Student: The site on this target, a Rap1a/Tai family immunity protein from Bradyrhizobium, features a tryptophan on a helix.

The target sequence is: MRLATILTSVCLLAATTADAAKWGTTGSVMWGACARAVRPLDTPHNGYNAGLCDGTINAVIFVKDDICMPEGVSREQATRVVVRYFEVHPERLHLEGVTLVETALREAWPCQR

The starting minibinder is: EDYVDVDYTKHDNKVYIHVQVITDYDYTDEDKEEMRDEALEKISKVLESYGVTDLDEVKDSLDVDEKNQLHVVDLDDNQ

Structure prediction before any mutation:
Amino acid sequence: MRLATILTSVCLLAATTADAAKWGTTGSVMWGACARAVRPLDTPHNGYNAGLCDGTINAVIFVKDDICMPEGVSREQATRVVVRYFEVHPERLHLEGVTLVETALREAWPCQR
Amino acid sequence: EDYVDVDYTKHDNKVYIHVQVITDYDYTDEDKEEMRDEALEKISKVLESYGVTDLDEVKDSLDVDEKNQLHVVDLDDNQ
């Protein structure tokens, strides 16, 4: 009942999809951040970018149960998978960055069904 | 010197160029001009590698007050 009431609020659903793009980091921003995360850092700005990328990847891996990374995959390997995804799908860079990171990791390491 | 980071890739005859400007400090107008020159130089090298020498659209859209920018250059329009 309460769940149905919340779901029947069309404004909330529509606002969630559109406003998520406004409130989130875009794919292009995440691309730049992750590209910096695979390099040794020499400025505070690069540290912010590396932290944004690493934090996003860690959060996605922690939250999503449909990404099955093999034992031994390093942080650097996962980051390079994400960077490669952005490089081959730049037409998606306007989309939410977290969603693209999730998609990249799931495509690289899908769980067996 | 290293005010600007650039990442680029080509897809469907378009070059996508992400420009990140280091804006963690209060920059003077002179500093911003140096940032702009560095950005244009790096973008020019990317575009030249694809045969594009006309930078007018990038110059018009480049805003060093924006920390992150995505520029899309259609190679069909610049051949």
């Amino acid at each position: 009942m309460r769940l149905a009431t919340i779901l029947t609020s069309v404004c909330l659903l529509a606002a969630t999809t559109a406003d998520a793009a406004k409130w989130g980091t875009t794919g292009s921003v995440m691309w730049g951040a992750c590209a910096r995360a695979v390099r040794p850092l020499d400025t505070p700005h690069n540290g912010y970018n590396a932290g944004l990328c690493d934090g996003t990847i860690n959060a996605v891996i922690f939250v999503k149960d449909d990404i099955c990374m093999p034992e031994g995959v390093s942080r650097e390997q996962a980051t390079r998978v994400v960077v490669r995804y952005f490089e081959v799908h730049p037409e998606r860079l306007h989309l939410e960055g977290v969603t693209l990171v999730e998609t990249a990791l799931r495509e690289a390491w899908p769980c067996q069904r | 010197e290293d005010y600007v980071d650039v990442d680029y890739t080509k897809h469907d005859n378009k070059v996508y160029i992400h420009v990140q400007v280091i804006t963690d400090y209060d920059y003077t107008d002179e500093d911003k001009e140096e940032m702009r020159d560095e950005a244009l130089e790096k973008i020019s090298k990317v575009l030249e590698s694809y045969g594009v020498t006309d930078l007018d659209e990038v110059k018009d859209s480049l805003d060093v007050d924006e920390k992150n920018q995505l520029h899309v250059v259609d190679l069909d329009d610049n051949q």

How does the binder meet that tryptophan?

Tutor: Binder residues Asp7, Thr9 and His18, on its first two strands, lie against it, at target position Trp31. Nearby, the target offers charged Arg36 and Glu91 and nonpolar Val29, Pro90 and Leu93. All structures and binding outcomes here are computed, not measured.

Student: Starting from that binder, is the interaction likely to be reinforced by Thr9Ile/Val21Pro?

Tutor: No, likely undermined. Ile9 keeps threonine's contacts with target Trp31, Glu87 and Pro90, but has no hydroxyl to hydrogen-bond with the Glu87 backbone. Pro21 only grazes target His45, and proline can distort a strand. Either mutation could be responsible.

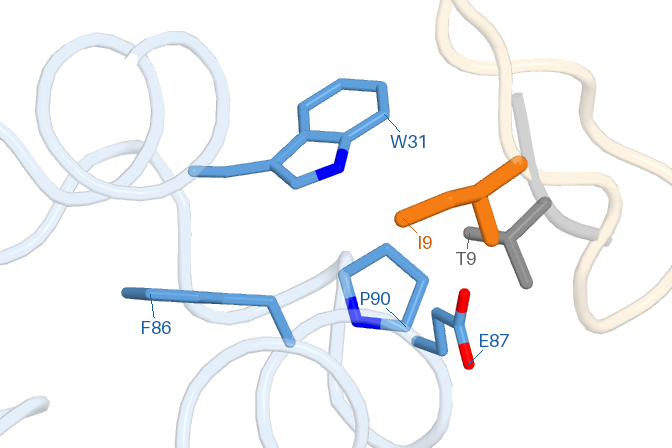
Thr9Ile beside target Trp31, Glu87 and Pro90, with the old side chain gray, the new one orange and target residues blue. Throughout, dashed lines are the polar contacts of just the one model drawn; the description keeps to bonds found in a majority of the models.

Student: Does the binder bind better with Tyr8Leu/Asp24Ser?

Tutor: No, it is predicted to bind worse. Tyr8 only brushed target Trp31, whereas Leu8 meets target Asn58, Ala59 and Phe62 in a different pose. Position 24 makes no lasting contact either way.

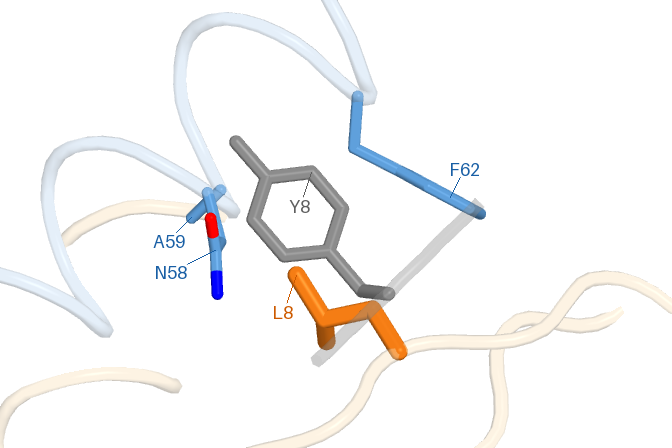
Tyr8Leu near target Asn58, Ala59 and Phe62, with the old binder laid onto the new pose.

Student: Judge the Asp5Tyr/Tyr16Leu/Gln20Asn variant: does binding drop?

Tutor: Yes, predicted binding drops sharply, and no reliable pose emerges. Asp5 lay against target Arg36, Tyr16 covered Pro90 and Glu91, and Gln20 hydrogen-bonded to Asn49. With all of these changed together, the blame can't be assigned.

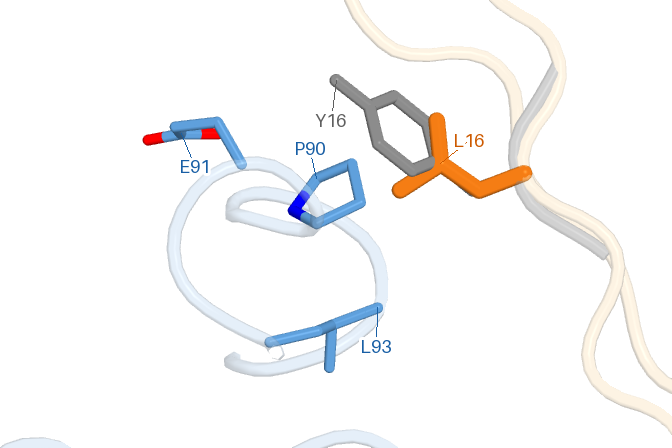
Tyr16Leu laid onto the earlier pose, near target Pro90, Glu91 and Leu93.

Student: Is Asp7Lys likely to reinforce the interaction?

Tutor: No, it likely undermines it badly. Lys7 still touches target Trp31 and reaches Ala35, but aspartate's salt bridge to Arg36 is gone. Placing a positive charge beside that arginine is probably the trouble.

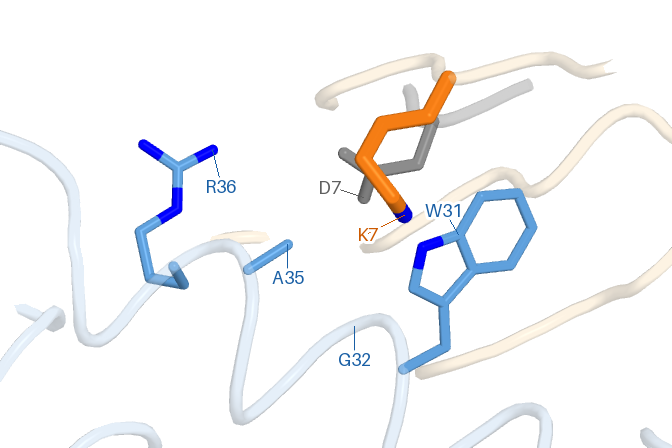
Asp7Lys among target Trp31, Ala35 and Arg36.

Student: Is binding better with His18Asp/Gln20Glu?

Tutor: No, it is computed to be far worse, with no dependable pose. His18 lay against target Trp31 and hydrogen-bonded to the Ser28 backbone, while Gln20 bonded to Asn49. A short, charged aspartate may cover Trp31 poorly, but this pair doesn't isolate it.

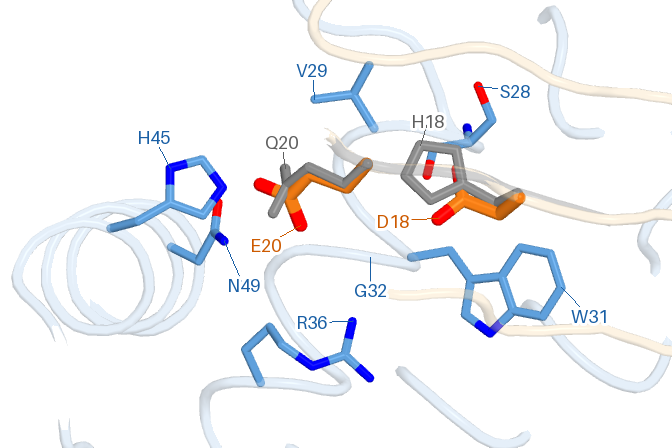
His18Asp/Gln20Glu laid onto the earlier pose, near target Ser28, Trp31, Arg36 and Asn49.

Student: Take Asp7Tyr/Asn68Ile: does binding drop?

Tutor: Yes, steeply, in the prediction, and the binder finds no convincing placement. Tyrosine cannot make Asp7's salt bridge to target Arg36, and isoleucine replaces the polar Asn68 that rested on target Val29. Their effects can't be separated.

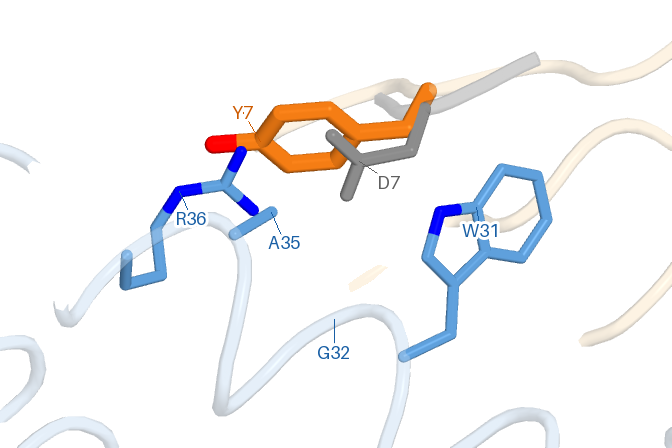
Asp7Tyr laid onto the earlier pose, near target Trp31, Ala35 and Arg36.

Student: Would Asn68Trp reinforce the interaction?

Tutor: No, it likely weakens it greatly. On the third strand, Trp68 keeps target Val29 and adds Tyr48, while binder Leu70 loses target Ser28. New polar contacts appear elsewhere, so the contacts don't explain such a fall. Perhaps the large ring fits poorly among its present neighbors.

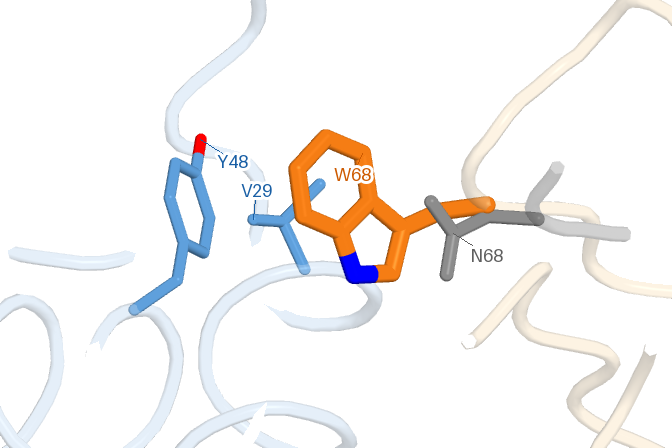
Asn68Trp beside target Val29 and Tyr48.

Student: Does the binder do better with His18Gln?

Tutor: Yes, it is predicted to bind better. Gln18 gives up histidine's contacts with target Ser28, stays on Trp31, adds Gly32 and hydrogen-bonds to Arg36. A flexible, neutral amide seems to suit a spot between an aromatic ring and an arginine. This becomes the running best.

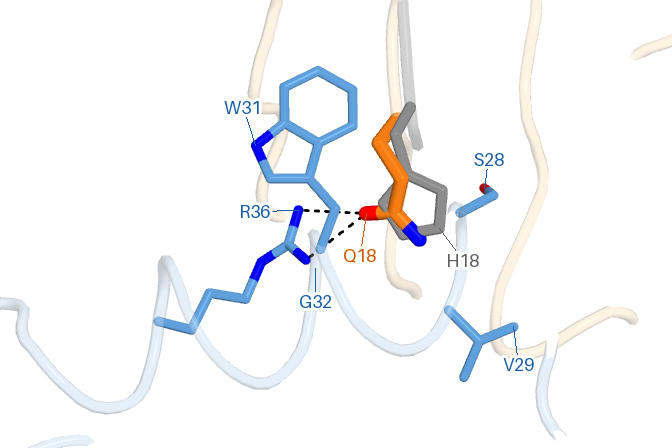
His18Gln among target Ser28, Trp31, Gly32 and Arg36.

Student: Add Asp7Val to that: does binding drop?

Tutor: No, predicted binding holds steady. Val7 keeps target Trp31 but loses the salt bridges Asp7 now makes to Arg36 and Arg39. The negative charge looks dispensable here, suggesting that lysine suffered from more than its removal. The running best keeps Asp7.

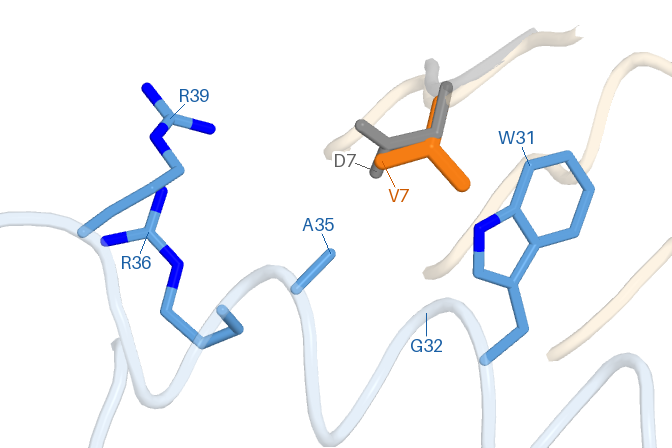
Asp7Val near target Trp31, Arg36 and Arg39.

Student: Is the interaction likely to be reinforced by His11Lys/Asn13Asp/Gln20Glu?

Tutor: Yes, likely reinforced. Lys11 turns histidine's hydrogen bond with target Glu91 into a salt bridge, keeps Pro90 and bonds to the Val88 backbone. Glu20 keeps target Asn49, touches His45 and forms a salt bridge with Arg36. Position 13 stays off the target. Matching charges plausibly help, though the credit is shared, and all three mutations carry forward.

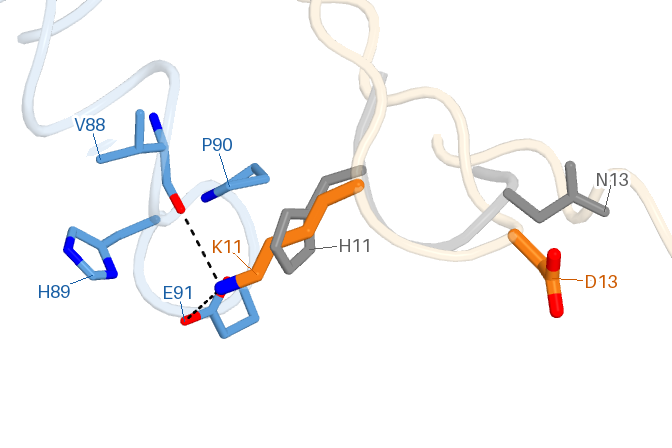
His11Lys/Asn13Asp, with target Val88, Pro90 and Glu91.

Student: Does it bind better with Asp7Val/Thr9Val/Lys14Thr?

Tutor: No, far worse in the model, and the pose shifts. Val7 loses the salt bridge to target Arg36. Val9 resembles threonine in shape, but without the hydroxyl it loses Glu87 and the backbone hydrogen bond. Both valines still touch target Trp31, while position 14 makes no lasting contact.

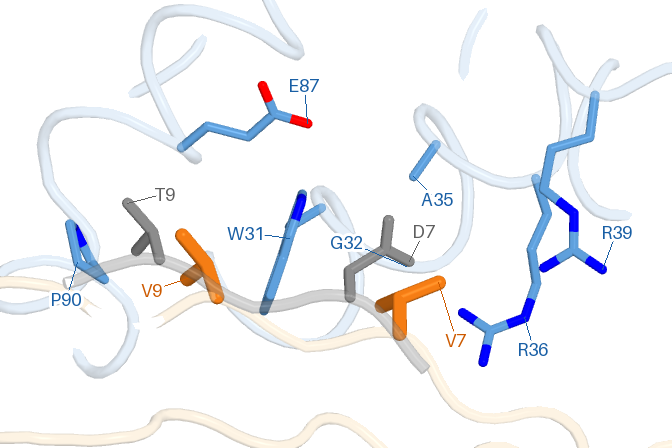
Asp7Val/Thr9Val near target Trp31, Arg36, Glu87 and Pro90.

Student: Judge Asp7Val/Thr9Val/Asp31Glu: does binding drop?

Tutor: Yes, a large drop is predicted. The binder adopts another pose, in which neither valine holds the target. Binder position 31, in a helix, is out of contact before and after. The two valines are the common thread with the previous variant, so I suspect them.

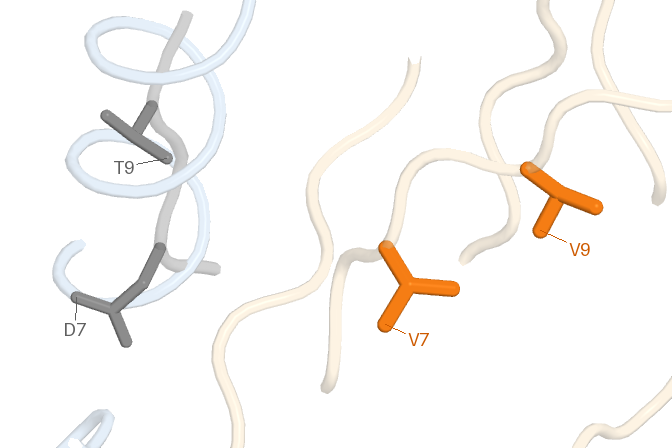
Asp7Val/Thr9Val with the old binder laid onto the new pose, and no target residue close enough to draw.

Student: Might Asp7Val/Asp60Lys reinforce the interaction?

Tutor: No, it is likely much weakened, with no trustworthy pose. Asp7 held target Trp31 and Arg36, while Asp60, in the binder's second helix, had no lasting contact. Valine alone was tolerated earlier, so either the charge reversal matters indirectly or this running best depends more on Asp7.

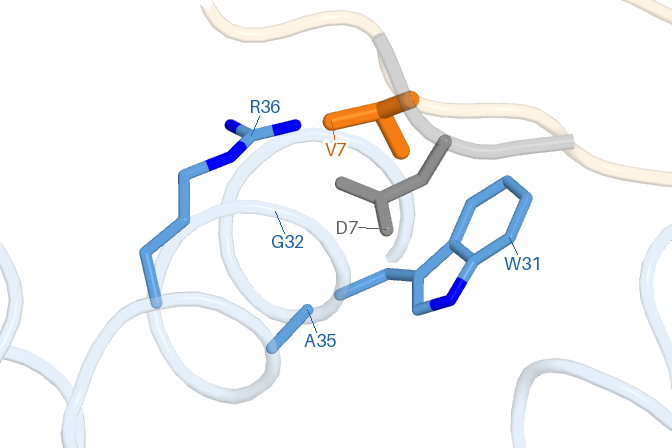
Asp7Val laid onto the earlier pose, near target Trp31, Gly32 and Arg36.

Student: Is binding better with Asp7Val/Val21Ile?

Tutor: No, it is expected to be far worse, again without a settled pose. Val21 only skimmed target His45, and isoleucine is just slightly larger. That adds to the suspicion that Asp7's salt bridge now matters, without proving it.

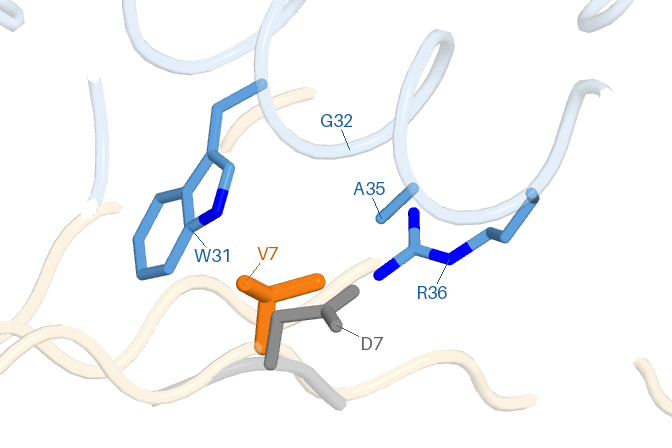
Asp7Val laid onto the earlier pose, beside target Trp31, Ala35 and Arg36.

Student: Consider Glu20Ser/Asn68Trp: does binding drop?

Tutor: No, predicted binding climbs. Ser20 gives up glutamate's bonds to target Arg36 and Asn49, but Trp68 spreads from target Val29 across Gly32, Ala33, Asn49 and Leu52. The pose shifts: binder Asp7 trades Arg36 for Arg39, which binder Asp5 and Val6 also engage.

Tryptophan fared badly alongside Gln20, so the smaller serine may make room for it, although positions 11, 13 and 18 have also changed since then. This pair joins the running best.

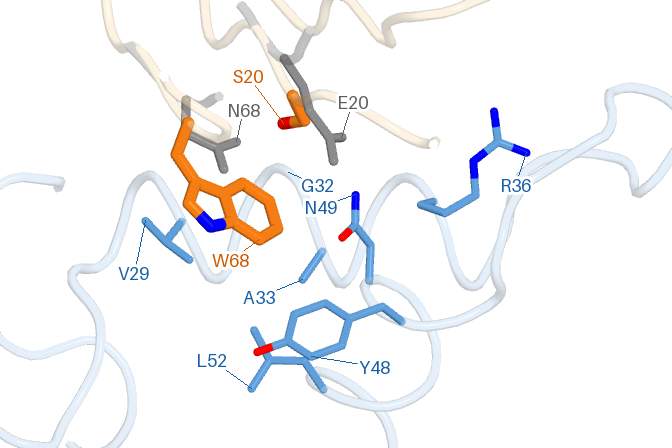
Glu20Ser/Asn68Trp among target Val29, Gly32, Ala33, Asn49 and Leu52.

Student: Is Thr9Val/Lys11Leu/Tyr16Phe likely to reinforce the interaction?

Tutor: No, it likely undermines it severely, leaving no credible pose. Each mutation removes a polar group: the Thr9 hydroxyl bonded to the target's Glu87 backbone, the Lys11 charge paired with Glu91, and the hydroxyl of Tyr16, whose ring lay on Pro90 and Leu93. This patch seems to need more than nonpolar contact.

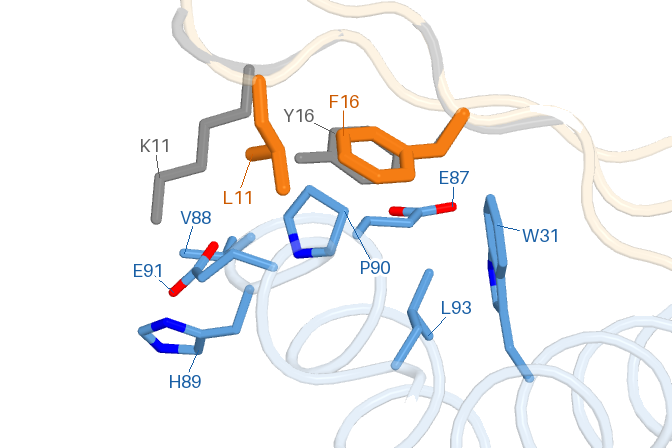
Lys11Leu/Tyr16Phe laid onto the earlier pose, near target Val88, Pro90, Glu91 and Leu93.

Student: Does the binder bind better with Asp2Phe/Asp7Val?

Tutor: No, far worse by prediction. Phe2 loses aspartate's contact with target Thr43, and Val7 touches Trp31 and Ala35 but cannot pair with Arg39. As the pose shifts, binder Asp5 and Val6 also let go of Arg39, suggesting that the first strand has lost an anchor.

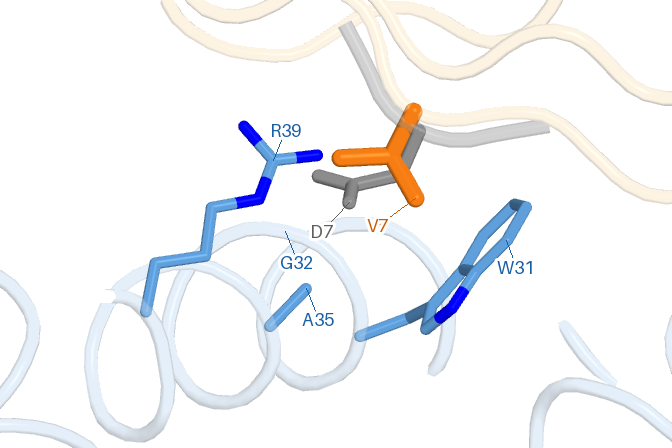
Asp7Val near target Trp31, Ala35 and Arg39.

Student: Judge the Ile22Tyr variant: does binding drop?

Tutor: Yes, computed binding drops a long way. Tyr22, in a loop, keeps target His45 and gains a hydrogen bond to Asn49, but loses isoleucine's backbone-to-backbone bond with Asn46. The first strand slips from target Arg39 back to Arg36. The larger ring probably pushes the binder out of position.

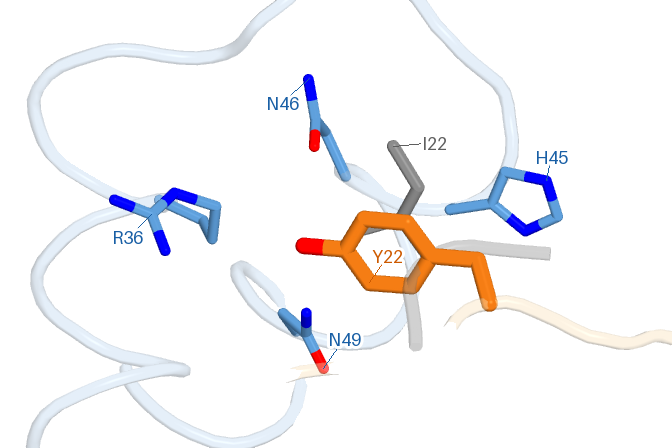
Ile22Tyr near target His45, Asn46 and Asn49, with the old binder laid onto the new pose.

Student: Which design comes out best overall?

Tutor: The one carrying His11Lys/Asn13Asp/His18Gln/Gln20Ser/Asn68Trp. It is predicted to bind far better than the start, with a confidently modelled interface.

Its sequence is: EDYVDVDYTKKDDKVYIQVSVITDYDYTDEDKEEMRDEALEKISKVLESYGVTDLDEVKDSLDVDEKWQLHVVDLDDNQ

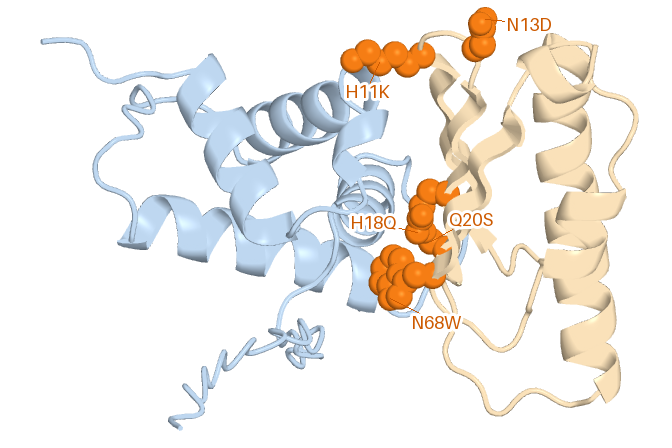
The final complex, with the target pale blue, the binder pale orange and side chains that differ from the start as orange spheres.

Student: So what does this target want from a binder?

Tutor: The predictions favor covering target Trp31 with small or flexible polar side chains: Asp7, Thr9 and Gln18. They favor matching charges on either side, with binder Asp5 and Asp7 facing the target's Arg36 and Arg39 patch, and Lys11 facing Glu91. Thr9's hydroxyl reaches the target's Glu87 backbone, and binder Tyr16 and Leu70 cover the nonpolar surface around target Pro90 and Leu93.

A large aromatic at binder position 68 suits the surface from target Val29 to Leu52, but was favored only in the design with small Ser20. Ile22 lets the binder's loop pair with the backbone of target Asn46.

The predictions argue against lysine at position 7 and tyrosine at 22. Less firmly, since those mutations came in combinations, they discourage nonpolar replacements at 9 and 11, and valine at 7, which was tolerated alone but fared badly in every later combination.